# Engineering a nanobody against a PqqD family protein

The target is a PqqD family protein from *Algihabitans albus*.

Target sequence: MKGRPRYVRNPEVVLTTVGGQFVLVLEAGARSYSLDPIASGIWRLLETPACSAEIFEALADAFPDEPPDQIAEDSAAVLGDLMAAGLVREA

Starting nanobody, numbered sequentially along the chain: QVKLEESGGGLVQAGGSLRLSCAASERSLSKYTWAWFRQAPGAEREFVAVIGRRFDYTYYADSVKGRFTISRDNAKVTVYLQMNNLKREDTAVYFCAVENMALVVFDPDAVDYWGQGTQVTVSS

Predicted structure:
Amino acid sequence: MKGRPRYVRNPEVVLTTVGGQFVLVLEAGARSYSLDPIASGIWRLLETPACSAEIFEALADAFPDEPPDQIAEDSAAVLGDLMAAGLVREA
Amino acid sequence: QVKLEESGGGLVQAGGSLRLSCAASERSLSKYTWAWFRQAPGAEREFVAVIGRRFDYTYYADSVKGRFTISRDNAKVTVYLQMNNLKREDTAVYFCAVENMALVVFDPDAVDYWGQGTQVTVSS
């Protein structure tokens, strides 16, 4: 599957819920991340491996009151940060 | 140069309220993640509250949840911290912080710009 990477959750990440909000924890609590609605959506979608096009399309459908180009841009930025933080990786 | 200017600190009795403000010198920061941290004497700087780039997403430290409210005015490039029912444990220097990340992080090392801090002192 060259040129079309699929993304997966890092299995070492622990998901916790604080007051109805998702928090991801890595390195035994040394690193913690709060997930806004777009980040939460990406995390849920990655219950199964997905490519960026599938992620962006699903999020655009999930936020129909928002401009689709803005959702795609925001989702790409969030996906990039999840990767850089080691919370998500390429399969 | 980017400057963050905090205001609204001071001396207040326990149970009282204060509202902190943080104004940015650069309009481009209106789209960033903003946070408040605090540092008591002899302690590490600790997370208080954050407001994210999108959906006015907010998150609070357990010690302040229900008492503090973070908000922002993008037109004024200003973030606020409404602090109600203040306790002696809230005494600290409060710092405004800005992060250029789409993901919300509770780590001071992720902060791109810090304010100079404003003192909040809660008396009995």
């Amino acid at each position: 599957m060259k040129g079309r990477p699929r993304y997966v959750r890092n299995p070492e990440v622990v998901l916790t819920t604080v007051g109805g909000q998702f928090v991801l924890v890595l390195e035994a609590g040394a690193r913690s991340y709060s997930l806004d609605p777009i980040a939460s959506g990406i995390w849920r979608l990655l219950e199964t491996p997905a490519c960026s096009a599938e992620i962006f399309e699903a999020l655009a459908d999930a936020f129909p009151d928002e401009p689709p180009d803005q959702i795609a841009e925001d989702s790409a930025a969030v996906l990039g940060d999840l990767m850089a933080a080691g919370l998500v990786r390429e399969a | 140069q980017v400057k963050l200017e905090e205001s609204g600190g001071g001396l207040v009795q326990a149970g009282g309220s204060l509202r902190l403000s943080c104004a940015a010198s650069e309009r481009s920061l209106s789209k960033y993640t903003w946070a408040w941290f605090r540092q008591a004497p002899g302690a590490e700087r600790e997370f208080v509250a954050v407001i994210g780039r999108r959906f006015d997403y907010t998150y609070y430290a357990d010690s302040v949840k229900g008492r503090f409210t973070i908000s922002r005015d993008n037109a004024k490039v200003t973030v606020y911290l409404q602090m109600n029912n203040l306790k002696r444990e809230d005494t600290a220097v409060y710092f405004c912080a800005v992060e250029n990340m789409a993901l919300v992080v509770f780590d001071p090392d992720a902060v791109d710009y810090w304010g100079q801090g404003t003192q909040v002192t809660v008396s009995s």

All structures and changes in binding described here are computed, not measured.

## 1. Arg54Tyr

The predicted effect of Arg54Tyr on binding is negative. In the binder's CDR2, arginine forms a salt bridge with target Asp36 and rests against Asp74. Tyrosine touches target Ile38, Asp74 and Val78 but loses the bridge, and its rigid, neutral ring may suit this acidic spot less well. The starting design remains the incumbent, the best so far.

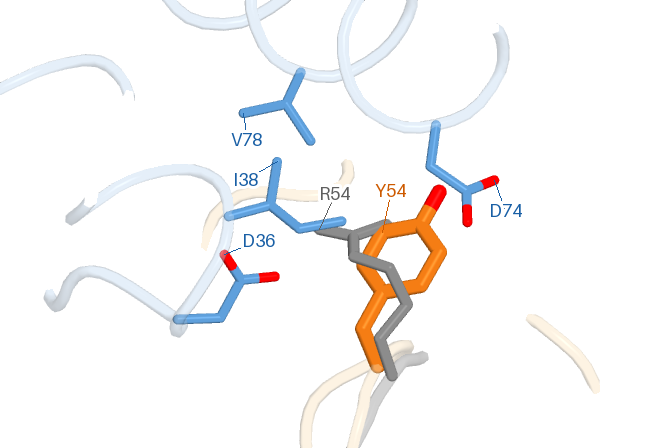
Arg54Tyr beside target Asp36, Ile38, Asp74 and Val78, with the old side chain gray, the new one orange and target residues blue. The close-ups each come from a single predicted structure, whose polar contacts are dashed; the text counts only contacts that most of the models share.

## 2. Tyr57Ala

Introduced into the incumbent, Tyr57Ala produces a large loss in predicted binding. This CDR2 tyrosine hydrogen-bonds to target Gln21 and Ser34 and lies against Leu35 and Asp36. Alanine has neither ring nor hydroxyl, which may be why no reliable complex emerges.

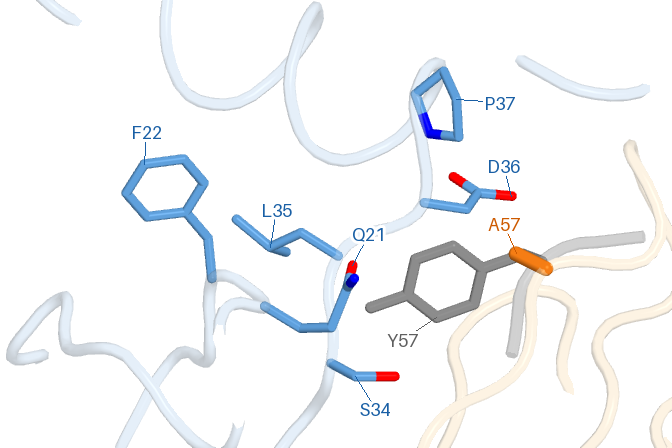
Tyr57Ala near target Gln21, Ser34, Leu35 and Asp36.

## 3. Phe55Leu

Relative to the incumbent, Phe55Leu probably binds far worse. The CDR2 phenylalanine covers target Pro37, Ile38, Phe63 and Glu66. With leucine, the binder cannot be placed with confidence, suggesting that this largely nonpolar patch needs a broad aromatic face.

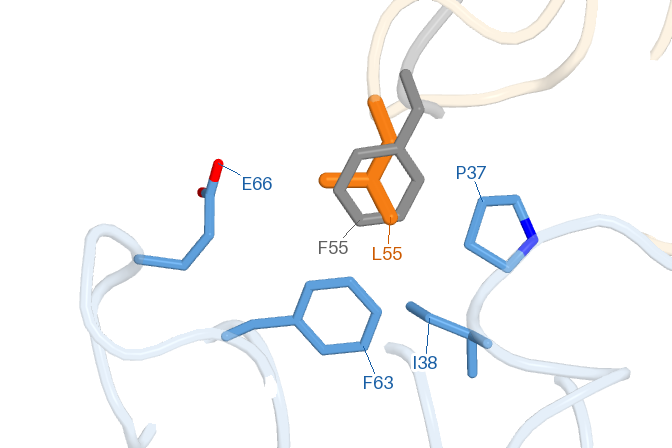
Phe55Leu near target Pro37, Ile38, Phe63 and Glu66.

## 4. Thr58His + Val104Ile

The Thr58His + Val104Ile variant is expected to lose much of its affinity. Both binder residues bond through their backbones, Thr58 to target Gln21 and CDR3 Val104 to the backbone of target Ser34. Larger side chains could disturb either link, but no dependable structure is available to assign the cause.

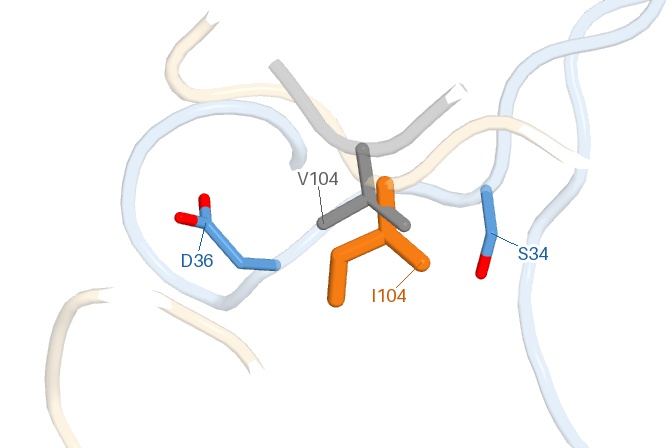
Val104Ile near target Ser34 and Asp36.

## 5. Tyr57Phe + Leu103Val

Carrying Tyr57Phe + Leu103Val, the binder forms a weaker predicted interaction than the incumbent does. Phe57 keeps a ring against the target but, lacking a hydroxyl, loses the hydrogen bonds to Gln21 and Ser34. In CDR3, the shorter Val103 retains target Tyr33 and Leu82 but no longer reaches Asp81. Either loss could matter.

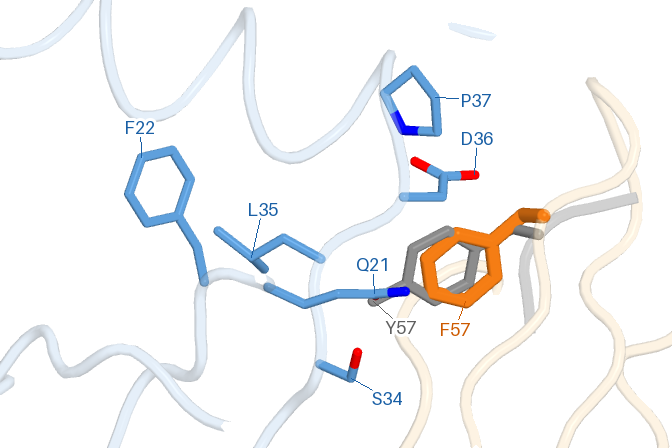
Tyr57Phe near target Gln21, Ser34, Leu35, Asp36 and Pro37.

## 6. Leu103Ile

For Leu103Ile, the computed effect on binding is favorable, and the variant becomes the incumbent. Both isomers touch target Tyr33, Asp81 and Leu82, so the contacts do not explain the gain. Isoleucine may simply fit this groove between strand and helix more closely.

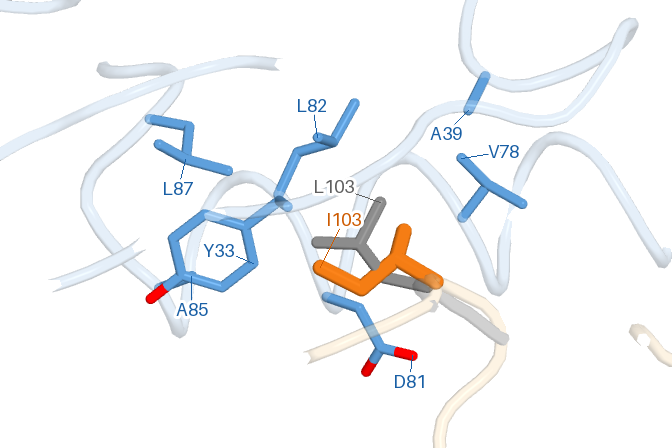
Leu103Ile among target Tyr33, Val78, Asp81 and Leu82.

## 7. Gly52Ser

The modelled effect of Gly52Ser is negative. Neither residue at this CDR2 position makes lasting contact with the target, so the cause is probably indirect. The loop may need glycine's small size or backbone freedom.

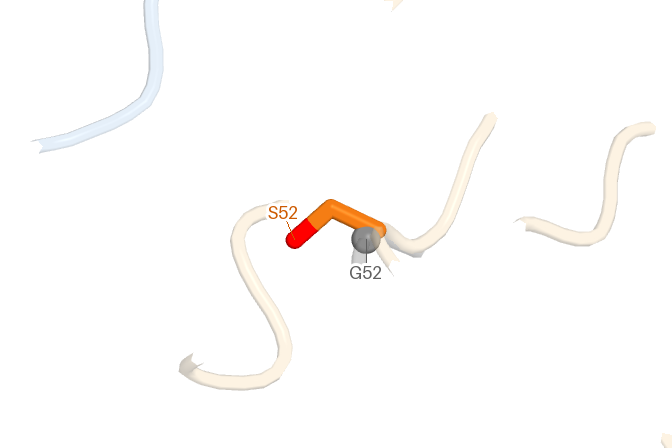
Gly52Ser, with no target residue close enough to be drawn.

## 8. Tyr57Ser

In the incumbent, Tyr57Ser produces a loss in predicted binding. Tyrosine hydrogen-bonds to target Ser34 and lies along Leu35 and Asp36, whereas serine only grazes Asp36 and Pro37. Binder Thr58 also loses its bond to target Gln21, and binder Tyr59 its contact with Val23. A hydroxyl without the ring's reach seems insufficient.

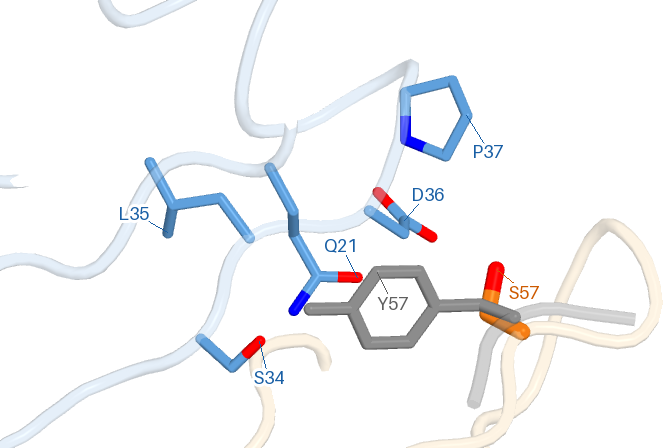
Tyr57Ser near target Ser34, Leu35, Asp36 and Pro37.

## 9. Tyr57Asp + Val105Ile

Compared with the incumbent, Tyr57Asp + Val105Ile probably binds much worse, and it yields no trustworthy complex. Aspartate removes the ring and would put a negative charge near target Asp36, while Ile105 enlarges a CDR3 side chain that rests on target Tyr33. Earlier results cast suspicion on position 57, though neither replacement is isolated.

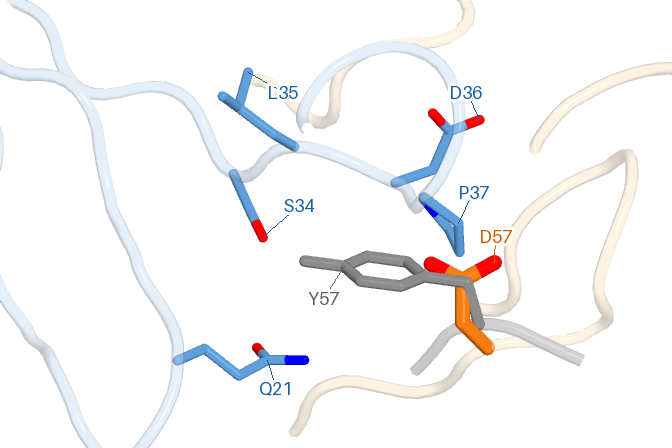
Tyr57Asp near target Gln21, Ser34, Leu35 and Asp36.

## 10. Tyr59Arg + Ala102Thr

The Tyr59Arg + Ala102Thr variant is predicted to lose affinity sharply. In CDR2, Arg59 trades the ring's packing on target Gln21, Val23 and Ser34 for a hydrogen bond to Ser34. In CDR3, Thr102 adds a bond to target Asp81 but leaves Ala77. Elsewhere, binder Tyr57 engages target Gln21 as Thr58 releases it, and binder Ile103 loses Asp81. The new hydrogen bonds apparently fail to repay the lost contacts.

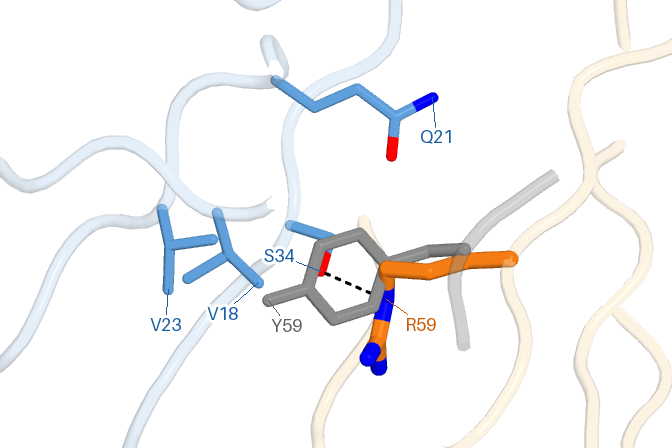
Tyr59Arg near target Val18, Gln21, Val23 and Ser34.

## 11. Phe55Tyr + Val104Ile

With Phe55Tyr + Val104Ile, the modelled interaction is stronger, and this variant becomes the incumbent. Tyr55 keeps the ring on target Pro37, Ile38 and Phe63 and adds a hydrogen bond to Glu66. Ile104 preserves the backbone pairing with target Ser34, while binder Tyr57 gains contact with Gln21 and a bond to the Leu35 backbone. The credit cannot be divided, but the tolerance of Ile104 here points to His58 as the likelier problem in trial 4.

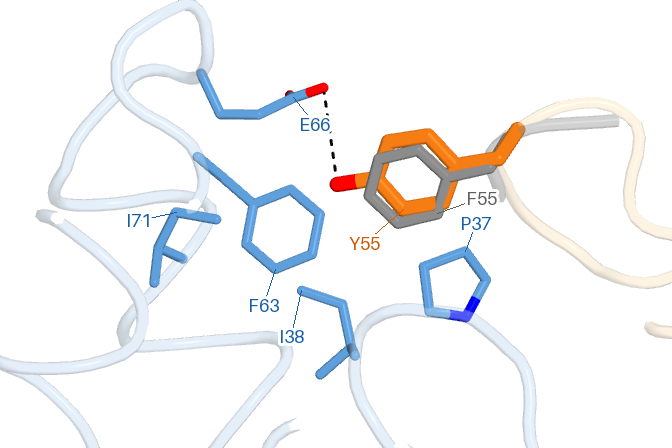
Phe55Tyr among target Pro37, Ile38, Phe63 and Glu66.

## 12. Phe106Leu

The computed effect of Phe106Leu is strongly favorable, making this variant the incumbent. This CDR3 position keeps its backbone bond to target Ser32 and its packing on Ser32 and Ser34, and now also touches Tyr33. Leucine may settle against the strand more closely than a rigid ring can. Meanwhile, binder Tyr55 leaves target Phe63 and switches its hydrogen bond from Glu66 to Asp74.

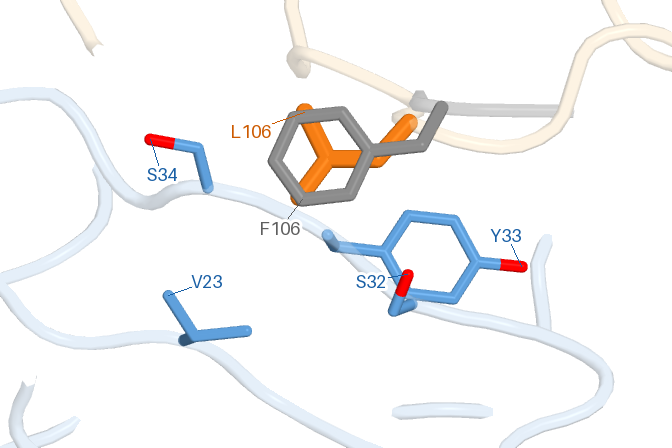
Phe106Leu beside target Val23, Ser32, Tyr33 and Ser34.

## 13. Arg54Leu + Tyr55Trp

The predicted effect of Arg54Leu + Tyr55Trp is about neutral, so the incumbent stays. Leu54 gives up a salt bridge, by now made with target Asp74, and gains contact with Ile38. The larger Trp55 ring extends to target Phe63 and Ile71 and bonds to Glu66 instead of Asp74. Added packing may offset the lost charge pair.

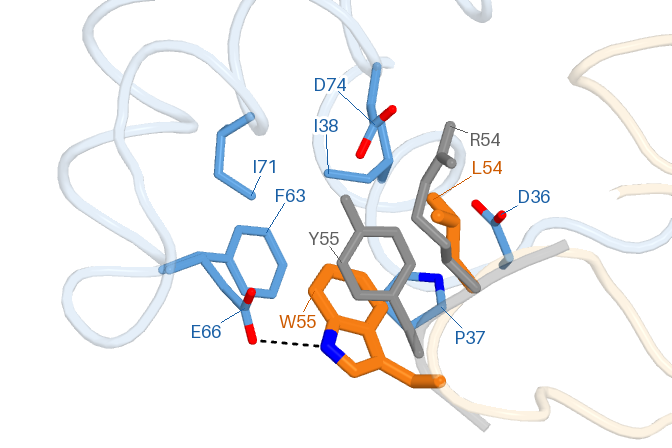
Arg54Leu + Tyr55Trp near target Pro37, Ile38, Phe63, Glu66, Ile71 and Asp74.

## 14. Tyr57Arg + Ile103Gln

Introduced together, Tyr57Arg + Ile103Gln produce a large loss in predicted binding, with no credible placement of the binder. Arginine removes the ring lying along target Leu35, Asp36 and Pro37. Glutamine brings a polar amide to the mostly hydrophobic groove of target Tyr33, Val78 and Leu82. Either could be responsible.

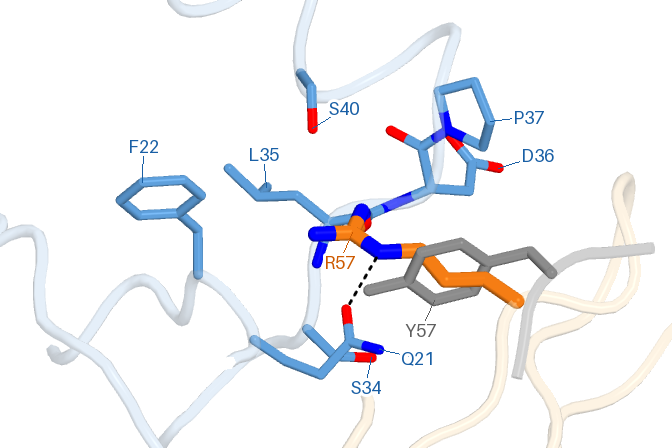
Tyr57Arg near target Gln21, Ser34, Leu35, Asp36 and Pro37.

## 15. Tyr57Leu

Relative to the incumbent, Tyr57Leu is expected to bind far worse. Leucine touches only target Gln21 and Asp36, losing the hydrogen bonds to Ser34 and the Leu35 backbone. Binder Tyr55 also parts from target Glu66 and Asp74. Hydrophobic bulk seems a poor substitute for a ring tipped with a hydroxyl.

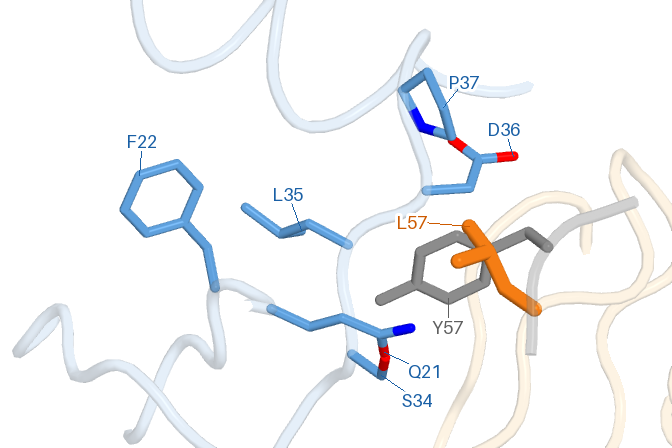
Tyr57Leu near target Gln21, Ser34, Leu35 and Asp36.

## 16. Leu106Thr

The Leu106Thr variant is predicted to lose a great deal of affinity. Threonine keeps the backbone pairing with target Ser32 and adds a hydrogen bond to that backbone, but it abandons leucine's packing on Ser32, Tyr33 and Ser34. Covering the strand appears to matter more than the added bond.

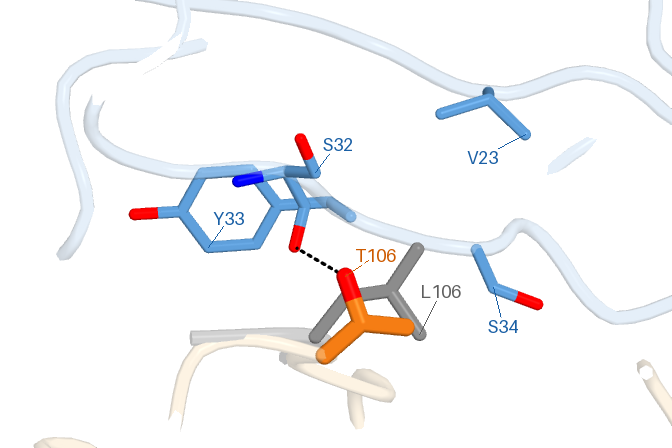
Leu106Thr beside target Ser32, Tyr33 and Ser34.

## 17. Tyr59Val

Carrying Tyr59Val, the binder forms a weaker modelled interaction than the incumbent does. Tyrosine spans target Val18, Gln21, Val23 and Ser34, whereas valine reaches only Gln21. Binder Asp62 and Lys65 gain bonds to the backbone of target Gly19, but these seem not to make up for the uncovered surface.

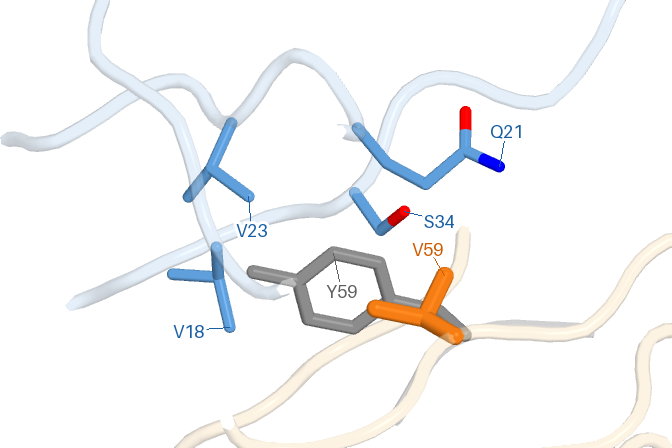
Tyr59Val near target Val18, Gln21, Val23 and Ser34.

## 18. Arg54Leu + Leu106Ile

For Arg54Leu + Leu106Ile, the computed effect is strongly unfavorable. Leu54 again trades the salt bridge with target Asp74 for contact with Ile38. Ile106 holds target Ser32 but loses Tyr33 and Ser34, although binder Tyr57 gains a bond to target Gln21. Like threonine, isoleucine branches close to the backbone, which may hinder packing here. Leu54, now without Trp55, could also contribute.

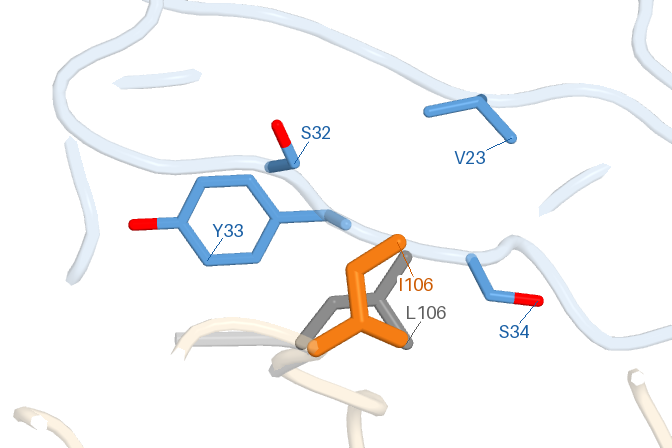
Leu106Ile beside target Ser32, Tyr33 and Ser34.

## 19. Ala102Lys

The predicted effect of Ala102Lys is roughly neutral, and the incumbent stands. Lysine keeps the contacts with target Ala77 and Val78 and the backbone bond to Asp81, and it leans on Asp81 without forming a salt bridge. Binder Tyr55 regains target Phe63 but loses its bond to Asp74. The site appears to accept a long side chain without rewarding it.

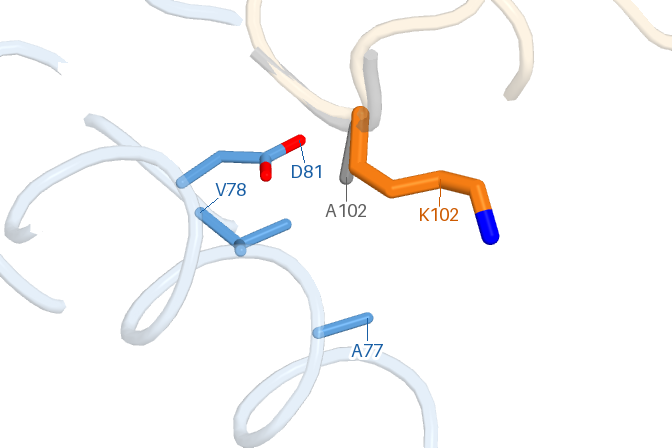
Ala102Lys near target Ala77, Val78 and Asp81.

## The final design

The best design carries Phe55Tyr + Leu103Ile + Val104Ile + Phe106Leu. It is predicted to bind far better than the starting nanobody, and its interface is modelled with confidence.

Final sequence: QVKLEESGGGLVQAGGSLRLSCAASERSLSKYTWAWFRQAPGAEREFVAVIGRRYDYTYYADSVKGRFTISRDNAKVTVYLQMNNLKREDTAVYFCAVENMAIIVLDPDAVDYWGQGTQVTVSS

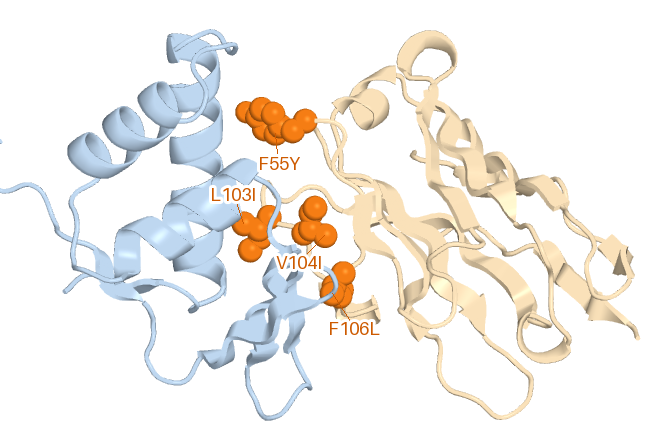
The final complex, with the target pale blue, the binder pale orange and the side chains that differ from the start as orange spheres.

## What the target wants

In CDR2, the predictions favor aromatic side chains. Binder position 55 suits a ring over target Pro37 and Ile38, with tyrosine also reaching a nearby acid. Position 57 wants tyrosine, which both packs and hydrogen-bonds around target Ser34 and Leu35; every variant that replaces it fares worse. Tyr59 covers target Val18 and Val23. Gly52 and Thr58 are best kept, as is Arg54 near target Asp74, although Leu54 is tolerated alongside Trp55.

In CDR3, the predictions favor aliphatic side chains, with the backbones of binder residues 104 and 106 pairing with target Ser34 and Ser32. Isoleucine suits position 103, between target Tyr33 and Leu82, and leucine is clearly preferred at 106. Position 102 accepts alanine or lysine.

The changes to avoid are removing the CDR2 rings, placing phenylalanine, threonine or probably isoleucine at 106, and giving up broad packing for an extra hydrogen bond.